# Side-chain swaps in a minibinder against photoactive yellow protein

The target is photoactive yellow protein from Corallococcus.

Target sequence: MESLDALIQRVDGMSELELDHLPLGMIQLDGQGRILKFNRTEASLARIQAREQIGKNFFYDVAPCTRVRQFFGLFQEGVREKKLYQTFGFVFRFAHGARHVAITLFYSDKTESVWVLVSDKKTPDAR

Starting binder sequence: SRRKRRLLRQAERQLRRAYRVARRKGASGRLRRALRLLEREVANPGSSLKRIRRRLNAAADAASDDEVHDEILLVIFILIEANNAQ

Structure prediction before any mutation:
């Protein structure tokens, strides 16, 4: 897969079919956190239907565990400043388990949206 | 449905845990009303989940303690699942 820097330069031009073939989760949010795009890679890993997520609020309706300063706070600041490109480790906590991931938040000025890139990097073997 | 009722009971147990954590930290006032509403919903299911979620969202937004905050968010997640169950 191409570098993260190369990927973020072209995500806004990618079709839903192209996004679905990426090996990482791709979610596009508007300035209020409303889901604009949600690729099949992330839908499969999260065990949900991608189409059913469009229009929902990511932070309030889909992944409430992300409502913390180091995720939601960065999102809000990035939208306000129109500037965000940060990668950090995170743990998605659900009633039935946890996913250890690397998150990249990227604000696209052209689409006035935030891309959430999700990579499951913290496997037992990857220690 | 049976799945929905199971999830509601799970949410109640989690909210009782959240309430105990919040009480130890002197921050339980916002959770008391939500717990009473959820207890009623478990006993006699109706259409109060949106009201309960609204109160829990407000409590999470107001929580200054990270542990209390995280416990409330888990309750919200379980209630989202319960609302989606048939």
């Amino acid at each position: 897969m191409e570098s993260l820097d190369a990927l973020i330069q072209r995500v806004d031009g990618m079709s839903e079919l192209e996004l679905d073939h990426l090996p990482l989760g791709m979610i596009q949010l508007d300035g209020q956190g409303r889901i604009l795009k949600f690729n099949r890679t992330e839908a499969s890993l999260a065990r949900i239907q991608a189409r059913e997520q469009i229009g929902k609020n990511f932070f309030y309706d889909v992944a409430p565990c992300t409502r913390v300063r180091q995720f939601f706070g960065l999102f809000q600041e990035g939208v306000r400043e129109k500037k965000l490109y940060q990668t950090f480790g995170f743990v998605f906590r659900f009633a039935h388990g946890a996913r250890h991931v690397a998150i990249t938040l990227f604000y696209s000025d052209k689409t006035e949206s935030v891309w959430v890139l999700v990579s499951d990097k913290k496997t037992p073997d990857a220690r | 449905s049976r799945r929905k009722r199971r999830l509601l009971r799970q949410a109640e147990r989690q909210l009782r845990r959240a309430y105990r954590v919040a009480r130890r930290k002197g921050a339980s006032g916002r959770l008391r009303r939500a717990l009473r509403l959820l207890e009623r919903e478990v006993a006699n299911p109706g259409s109060s989940l949106k009201r309960i979620r609204r109160r829990l969202n407000a409590a999470a937004d107001a929580a200054s303690d990270d542990e209390v905050h995280d416990e409330i968010l888990l309750v919200i997640f379980i209630l989202i699942e319960a609302n989606n169950a048939q």

All structures and effects described here are computed by a structural model and remain unverified by experiment.

## L74F

In the starting binder, L74 on helix 4 rests against target A95. Carrying L74F, the modelled complex appears more stable, and this mutant becomes the parent sequence.

F74 contacts target R93 and F94, while binder N57 and I78 lose their packing against target Y60 and A95, respectively. The larger aromatic side chain probably covers this strand better than leucine does.

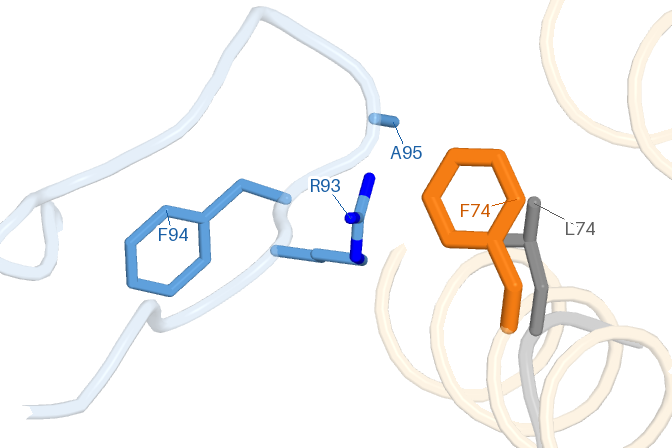
L74F near target R93, F94 and A95, with the old side chain gray, the new one orange and target residues blue. Only one of the repeated predictions is pictured each time, with dashes for its possible hydrogen bonds; the description keeps to bonds found in a majority of the models.

## N57F and F74H

Binder N57, on helix 3, hydrogen-bonds to target R67, and binder F74 lies against target R93 and F94. The predicted effect of N57F with F74H is strongly affinity-reducing.

The model cannot place this mutant reliably. Losing a hydrogen-bonding group at 57 and making the ring at 74 smaller and more polar could both contribute.

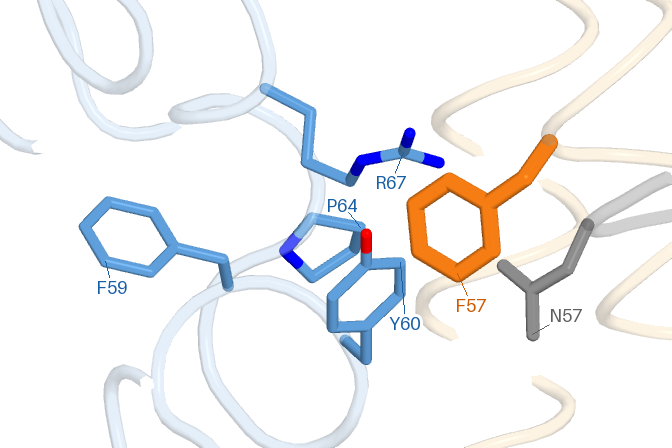
N57F with target F59, Y60, P64 and R67.

## N57H

N57H alone replaces the binder asparagine that bonds to target R67. Introduced into the binder, it lowers predicted affinity.

H57 keeps that bond, adds one to the backbone of target Y60 and packs against both residues. However, the salt bridge from binder R53 to target D61 disappears, which may outweigh the gains in this parent.

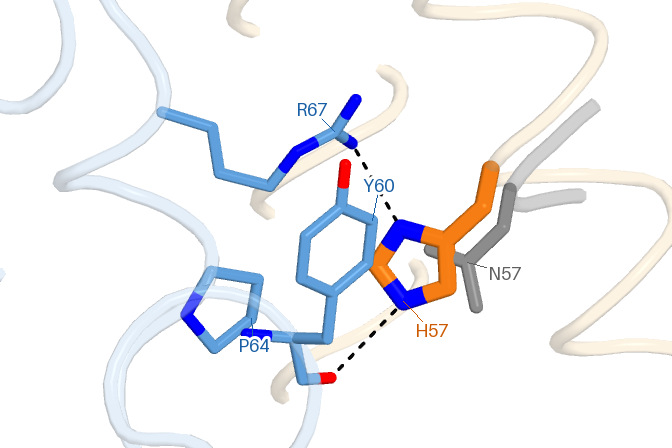
N57H with target Y60, P64 and R67.

## L73V

Binder L73, on helix 4, sits against target P64, C65 and R67. The L73V swap is predicted to hurt binding severely.

No dependable binding arrangement emerges. Valine is shorter and branches close to the backbone, so it probably cannot fill the space that leucine occupies.

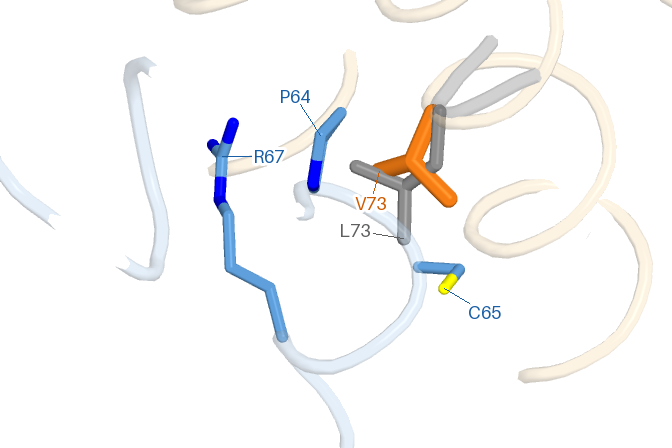
L73V with target P64, C65 and R67.

## N57H and F77Q

Binder N57 bonds to target R67, while binder F77 on helix 4 contacts target P64, R93 and F94. N57H with F77Q is a predicted winner by a wide margin, and both swaps enter the parent sequence.

H57 makes the same contacts as in the single mutant, again at the cost of the binder R53 salt bridge. Q77 retains target P64 and F94, and binder I78 regains target A95. Because N57H alone is unfavorable, the comparison credits F77Q, at least alongside H57. A slimmer, polar side chain may let the helix seat better.

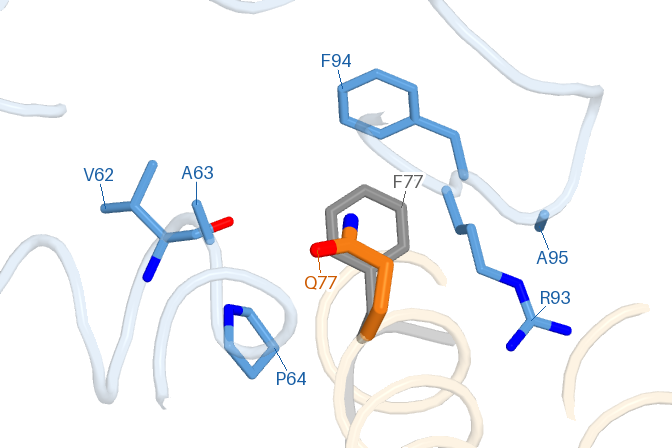
F77Q with target P64, R93, F94 and A95.

## L73V alongside H57 and Q77

In the updated parent, binder L73 still touches target P64, C65 and R67. With L73V, the modelled complex appears far less stable.

V73 keeps target P64 and C65 but no longer reaches R67. The penalty in two different parents suggests that leucine's reach matters here.

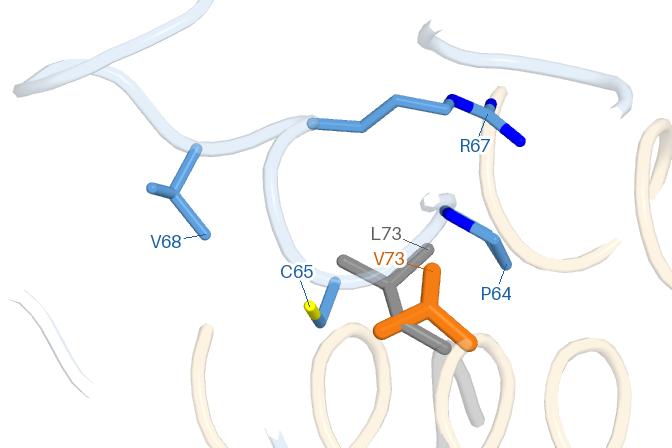
L73V with target P64, C65, R67 and V68.

## Q77L

Binder Q77 lies against target P64 and F94. Q77L is classed as strongly affinity-reducing in the prediction.

L77 touches the same residues, so the contacts do not explain the loss. The polar amide may suit this site in a way that a hydrocarbon of similar size does not.

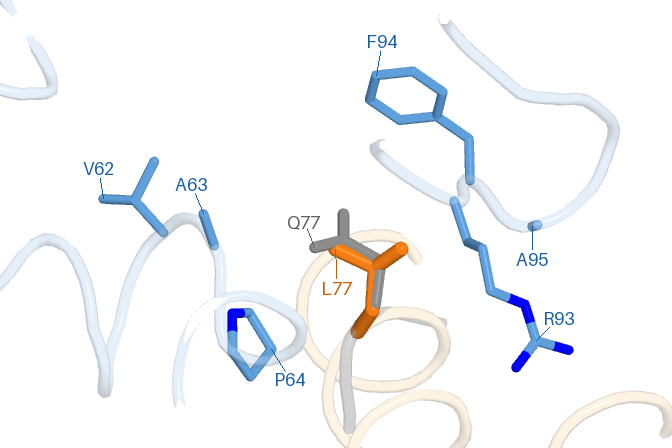
Q77L with target A63, P64, F94 and A95.

## Q77M and E81F

Binder Q77 contacts target P64 and F94. One helical turn along, binder E81 packs against target A95 and hydrogen-bonds to its backbone. Together, Q77M and E81F sharply compromise predicted affinity.

M77 keeps glutamine's partners, and F81 touches target A95 and H96 without the hydrogen bond. Binder Q10 also loses its packing on target A95, and binder F74 loses target F94. Replacing two polar groups with nonpolar ones may unsettle this edge of the interface.

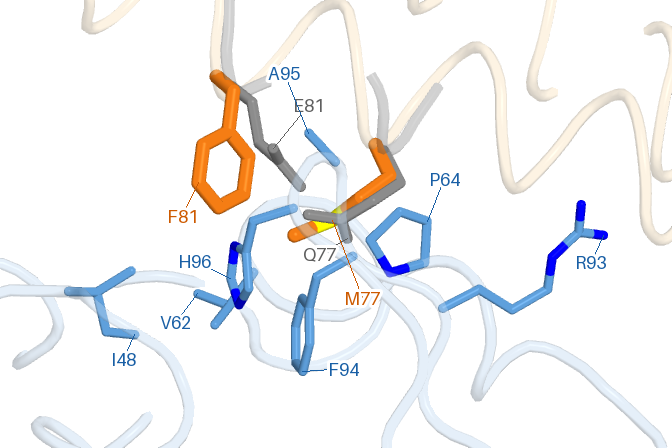
Q77M and E81F with target P64, F94, A95 and H96.

## F74E

In this parent, binder F74 covers target R93, F94 and A95. F74E is expected to hurt binding substantially.

E74 only grazes target R93, despite their opposite charges. The salt bridge from binder E71 to that arginine is lost, as is the packing of binder Q10 on target A95. The site appears to need a broad nonpolar surface more than a negative charge.

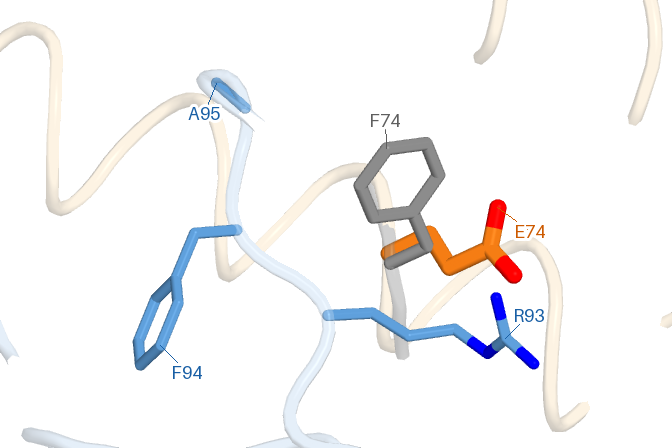
F74E with target R93, F94 and A95.

## A60R and V75A

Binder A60, on helix 3, makes marginal contact with target R67, and binder V75, on helix 4, has no consistent target partner. A60R with V75A is a predicted winner, and both swaps are carried forward.

R60 hydrogen-bonds to the backbone of target R67, while binder H69 loses its own bond to that backbone. A75 likewise has no persistent target contact. The new bond may outweigh the repulsion between the neighboring arginines, although neither swap is tested alone.

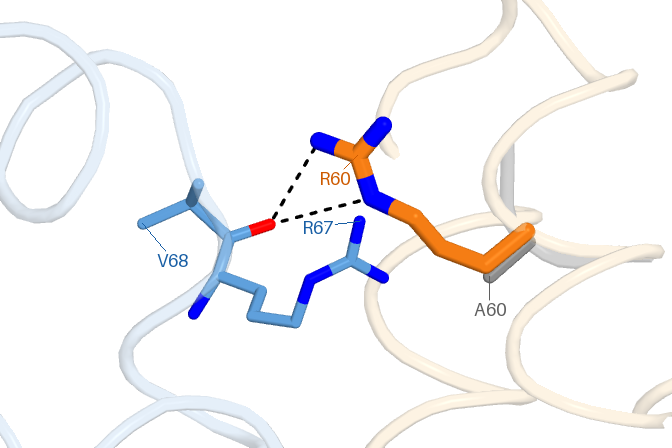
A60R with target R67 and V68.

## H57N and R60A

Binder H57 bonds to target R67 and the Y60 backbone, and binder R60 bonds to the target R67 backbone. Carrying the reversions H57N and R60A, the modelled complex appears less stable.

N57 still packs against target Y60 and bonds to R67, A60 scarcely reaches target R67, and the salt bridge from binder R53 to target D61 returns. Both hydrogen bonds to the target backbone are gone, and the recovered bridge apparently does not compensate.

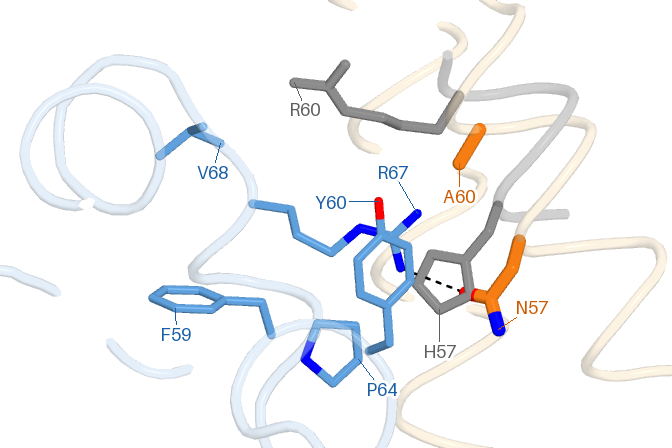
H57N and R60A with target Y60, P64 and R67.

## F74E and I76V

Binder F74 rests on target R93 and F94, and binder I76, on helix 4, touches target P64. The computed effect of F74E with I76V is strongly affinity-reducing.

The mutant's position on the target is uncertain. Given its earlier penalty alone, F74E is probably sufficient to explain the result.

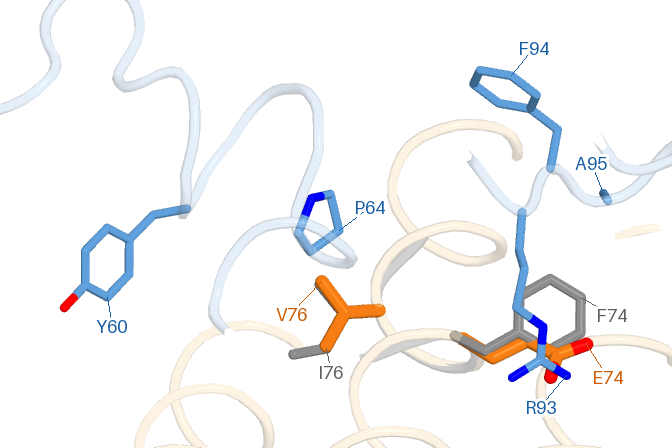
F74E and I76V, overlaid on the parent's pose, with target P64, R93 and F94.

## I80W and E81D

Binder I80, on helix 4, packs against target D61 and P64, while binder E81 bonds to the target A95 backbone. Introducing I80W and E81D greatly reduces predicted affinity.

The model settles on no reliable complex. Tryptophan may be too bulky, or aspartate too short to keep the hydrogen bond.

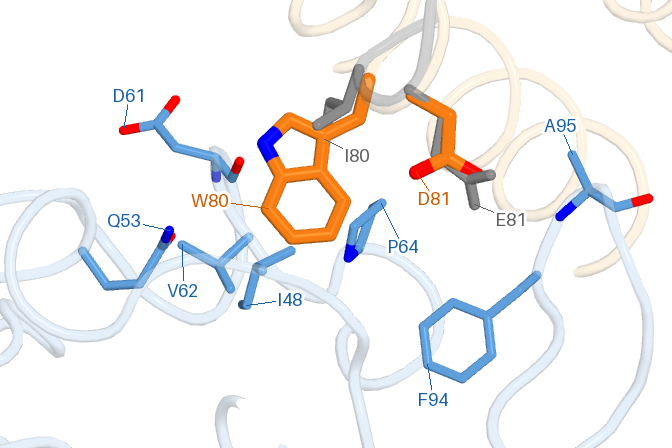
I80W and E81D, overlaid on the parent's pose, with target D61, P64 and A95.

## Q77I

Q77I replaces the binder glutamine lying against target P64 and F94. It is predicted to hurt binding markedly.

The binder shifts, and I77 leaves target P64 to contact R93, F94 and A95. Binder R53 and D70 form salt bridges with target D61 and R93, respectively, but binder Q10 on helix 1 loses its hold on target A95. Binder R60 moves its backbone bond from target R67 to P64. A branched nonpolar residue seems to fit the original arrangement poorly, and the added bridges do not make up for it.

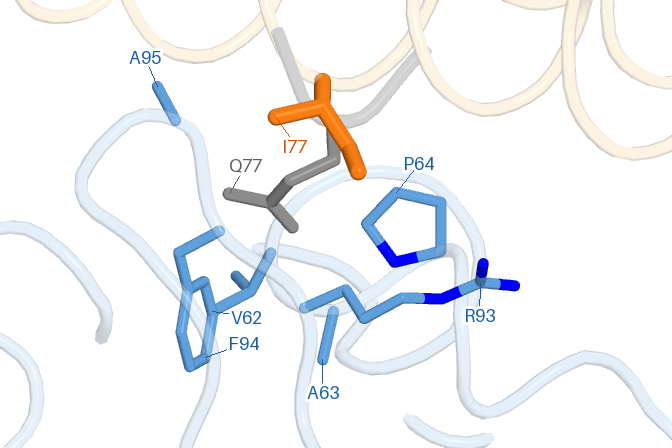
Q77I with target P64, R93, F94 and A95.

## I76V

Binder I76 contacts target P64. On its own, I76V is about neutral for predicted binding, and the parent sequence keeps isoleucine.

V76 preserves the contact, so the extra carbon seems dispensable. This supports F74E as the main liability in the earlier pair.

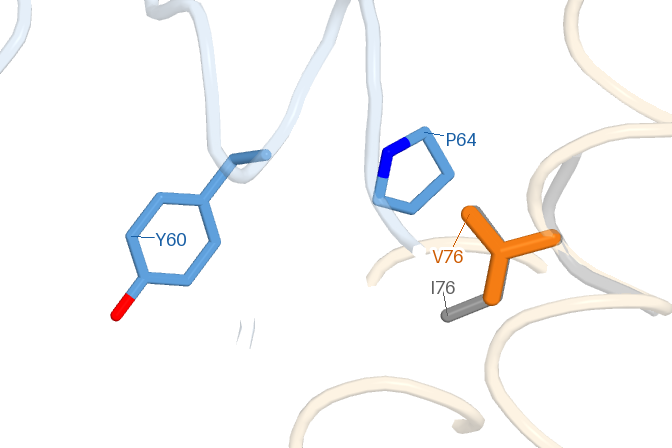
I76V with target Y60 and P64.

## H57Y and I80L

Binder H57 bonds to target R67 and the Y60 backbone, and binder I80 sits against target D61 and P64. With H57Y and I80L, the modelled complex appears less stable.

Y57 packs against target R67 but makes neither hydrogen bond, and binder D61 loses its salt bridge to that arginine. L80 keeps isoleucine's partners. The lost polar contacts are a plausible cause, though I80L may also contribute.

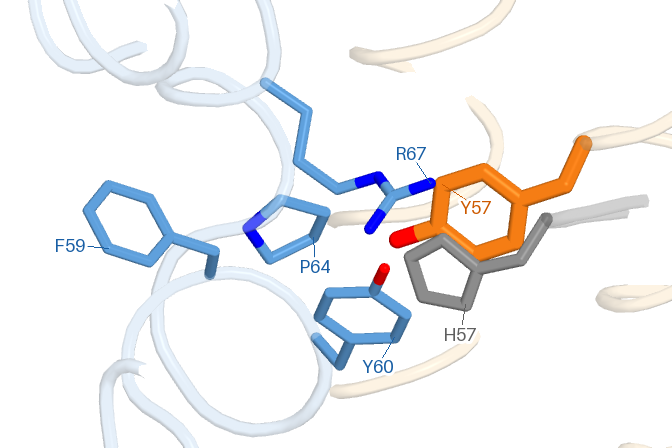
H57Y with target F59, Y60, P64 and R67.

## Q77R and E81Q

Binder Q77 touches target P64 and F94, and binder E81 bonds to the target A95 backbone. Q77R with E81Q is predicted to be strongly affinity-reducing.

No trustworthy placement is found. The swaps add bulk and make the binder more positive near target R93, either of which could be unfavorable.

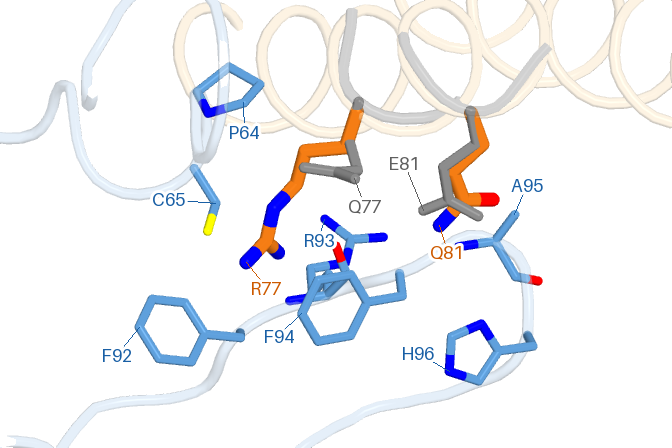
Q77R and E81Q, overlaid on the parent's pose, with target P64, R93, F94 and A95.

## L73Y and E81R

Binder L73 contacts target P64, C65 and R67, while binder E81 engages target A95. Introduced together, L73Y and E81R severely compromise predicted affinity.

The binding geometry is again unresolved. Tyrosine may crowd the leucine's site, and arginine cannot accept a hydrogen bond as glutamate can.

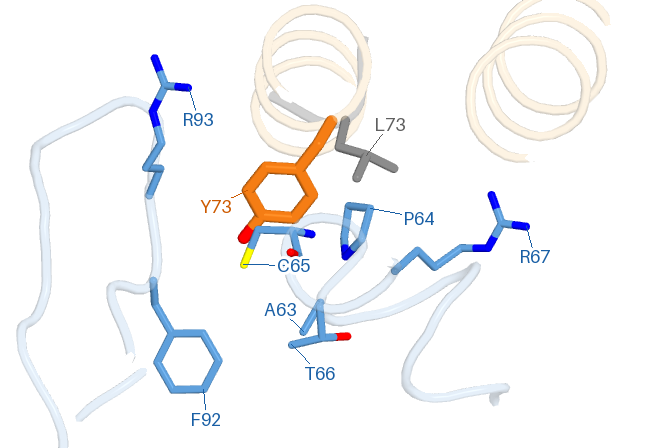
L73Y, overlaid on the parent's pose, with target P64, C65 and R67.

## R60E and E81L

Binder R60 and E81 hydrogen-bond to the target backbone at R67 and A95, respectively. R60E with E81L is expected to hurt binding heavily.

The model gives no convincing complex. Although glutamate complements the charge of target R67, the pair probably forfeits both backbone bonds.

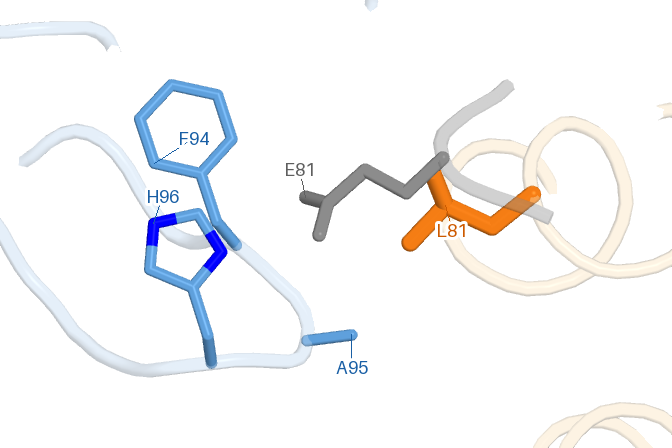
E81L with target F94, A95 and H96.

## Best design and target preferences

The best design carries N57H, A60R, L74F, V75A and F77Q. Its interface is modelled with confidence, and its predicted binding is far better than that of the starting binder.

Final sequence: SRRKRRLLRQAERQLRRAYRVARRKGASGRLRRALRLLEREVANPGSSLKRIRRRLHAARDAASDDEVHDEILFAIQILIEANNAQ

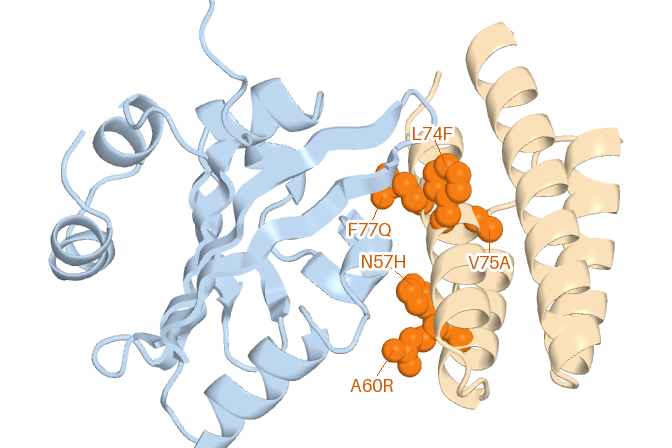
The final complex, with the target pale blue, the binder pale orange and side chains that differ from the start shown as orange spheres.

The predictions favor close packing by helix 4 around target P64 and along R93 to A95. Binder position 73 prefers leucine to the shorter valine, and 74 prefers phenylalanine to leucine or glutamate. Position 77 favors glutamine, which outperforms phenylalanine, leucine and isoleucine despite its nonpolar neighbors. Binder I76, I78 and I80 complete this surface, with valine tolerated at 76.

Around that core, the predictions favor polar side chains that reach the target backbone: binder H57 at target Y60, R60 at R67, and Q10 and E81 at A95. Binder D61 and D66 add salt bridges to target R67 and R69. Support for H57, R60 and E81 comes from combined swaps, and histidine at 57 is unfavorable when introduced alongside F77.

The changes most clearly to avoid are shortening binder L73, placing an acid at 74 and making 77 nonpolar. Every mutant that replaces binder E81 also fares much worse in the predictions, though each carries a second swap.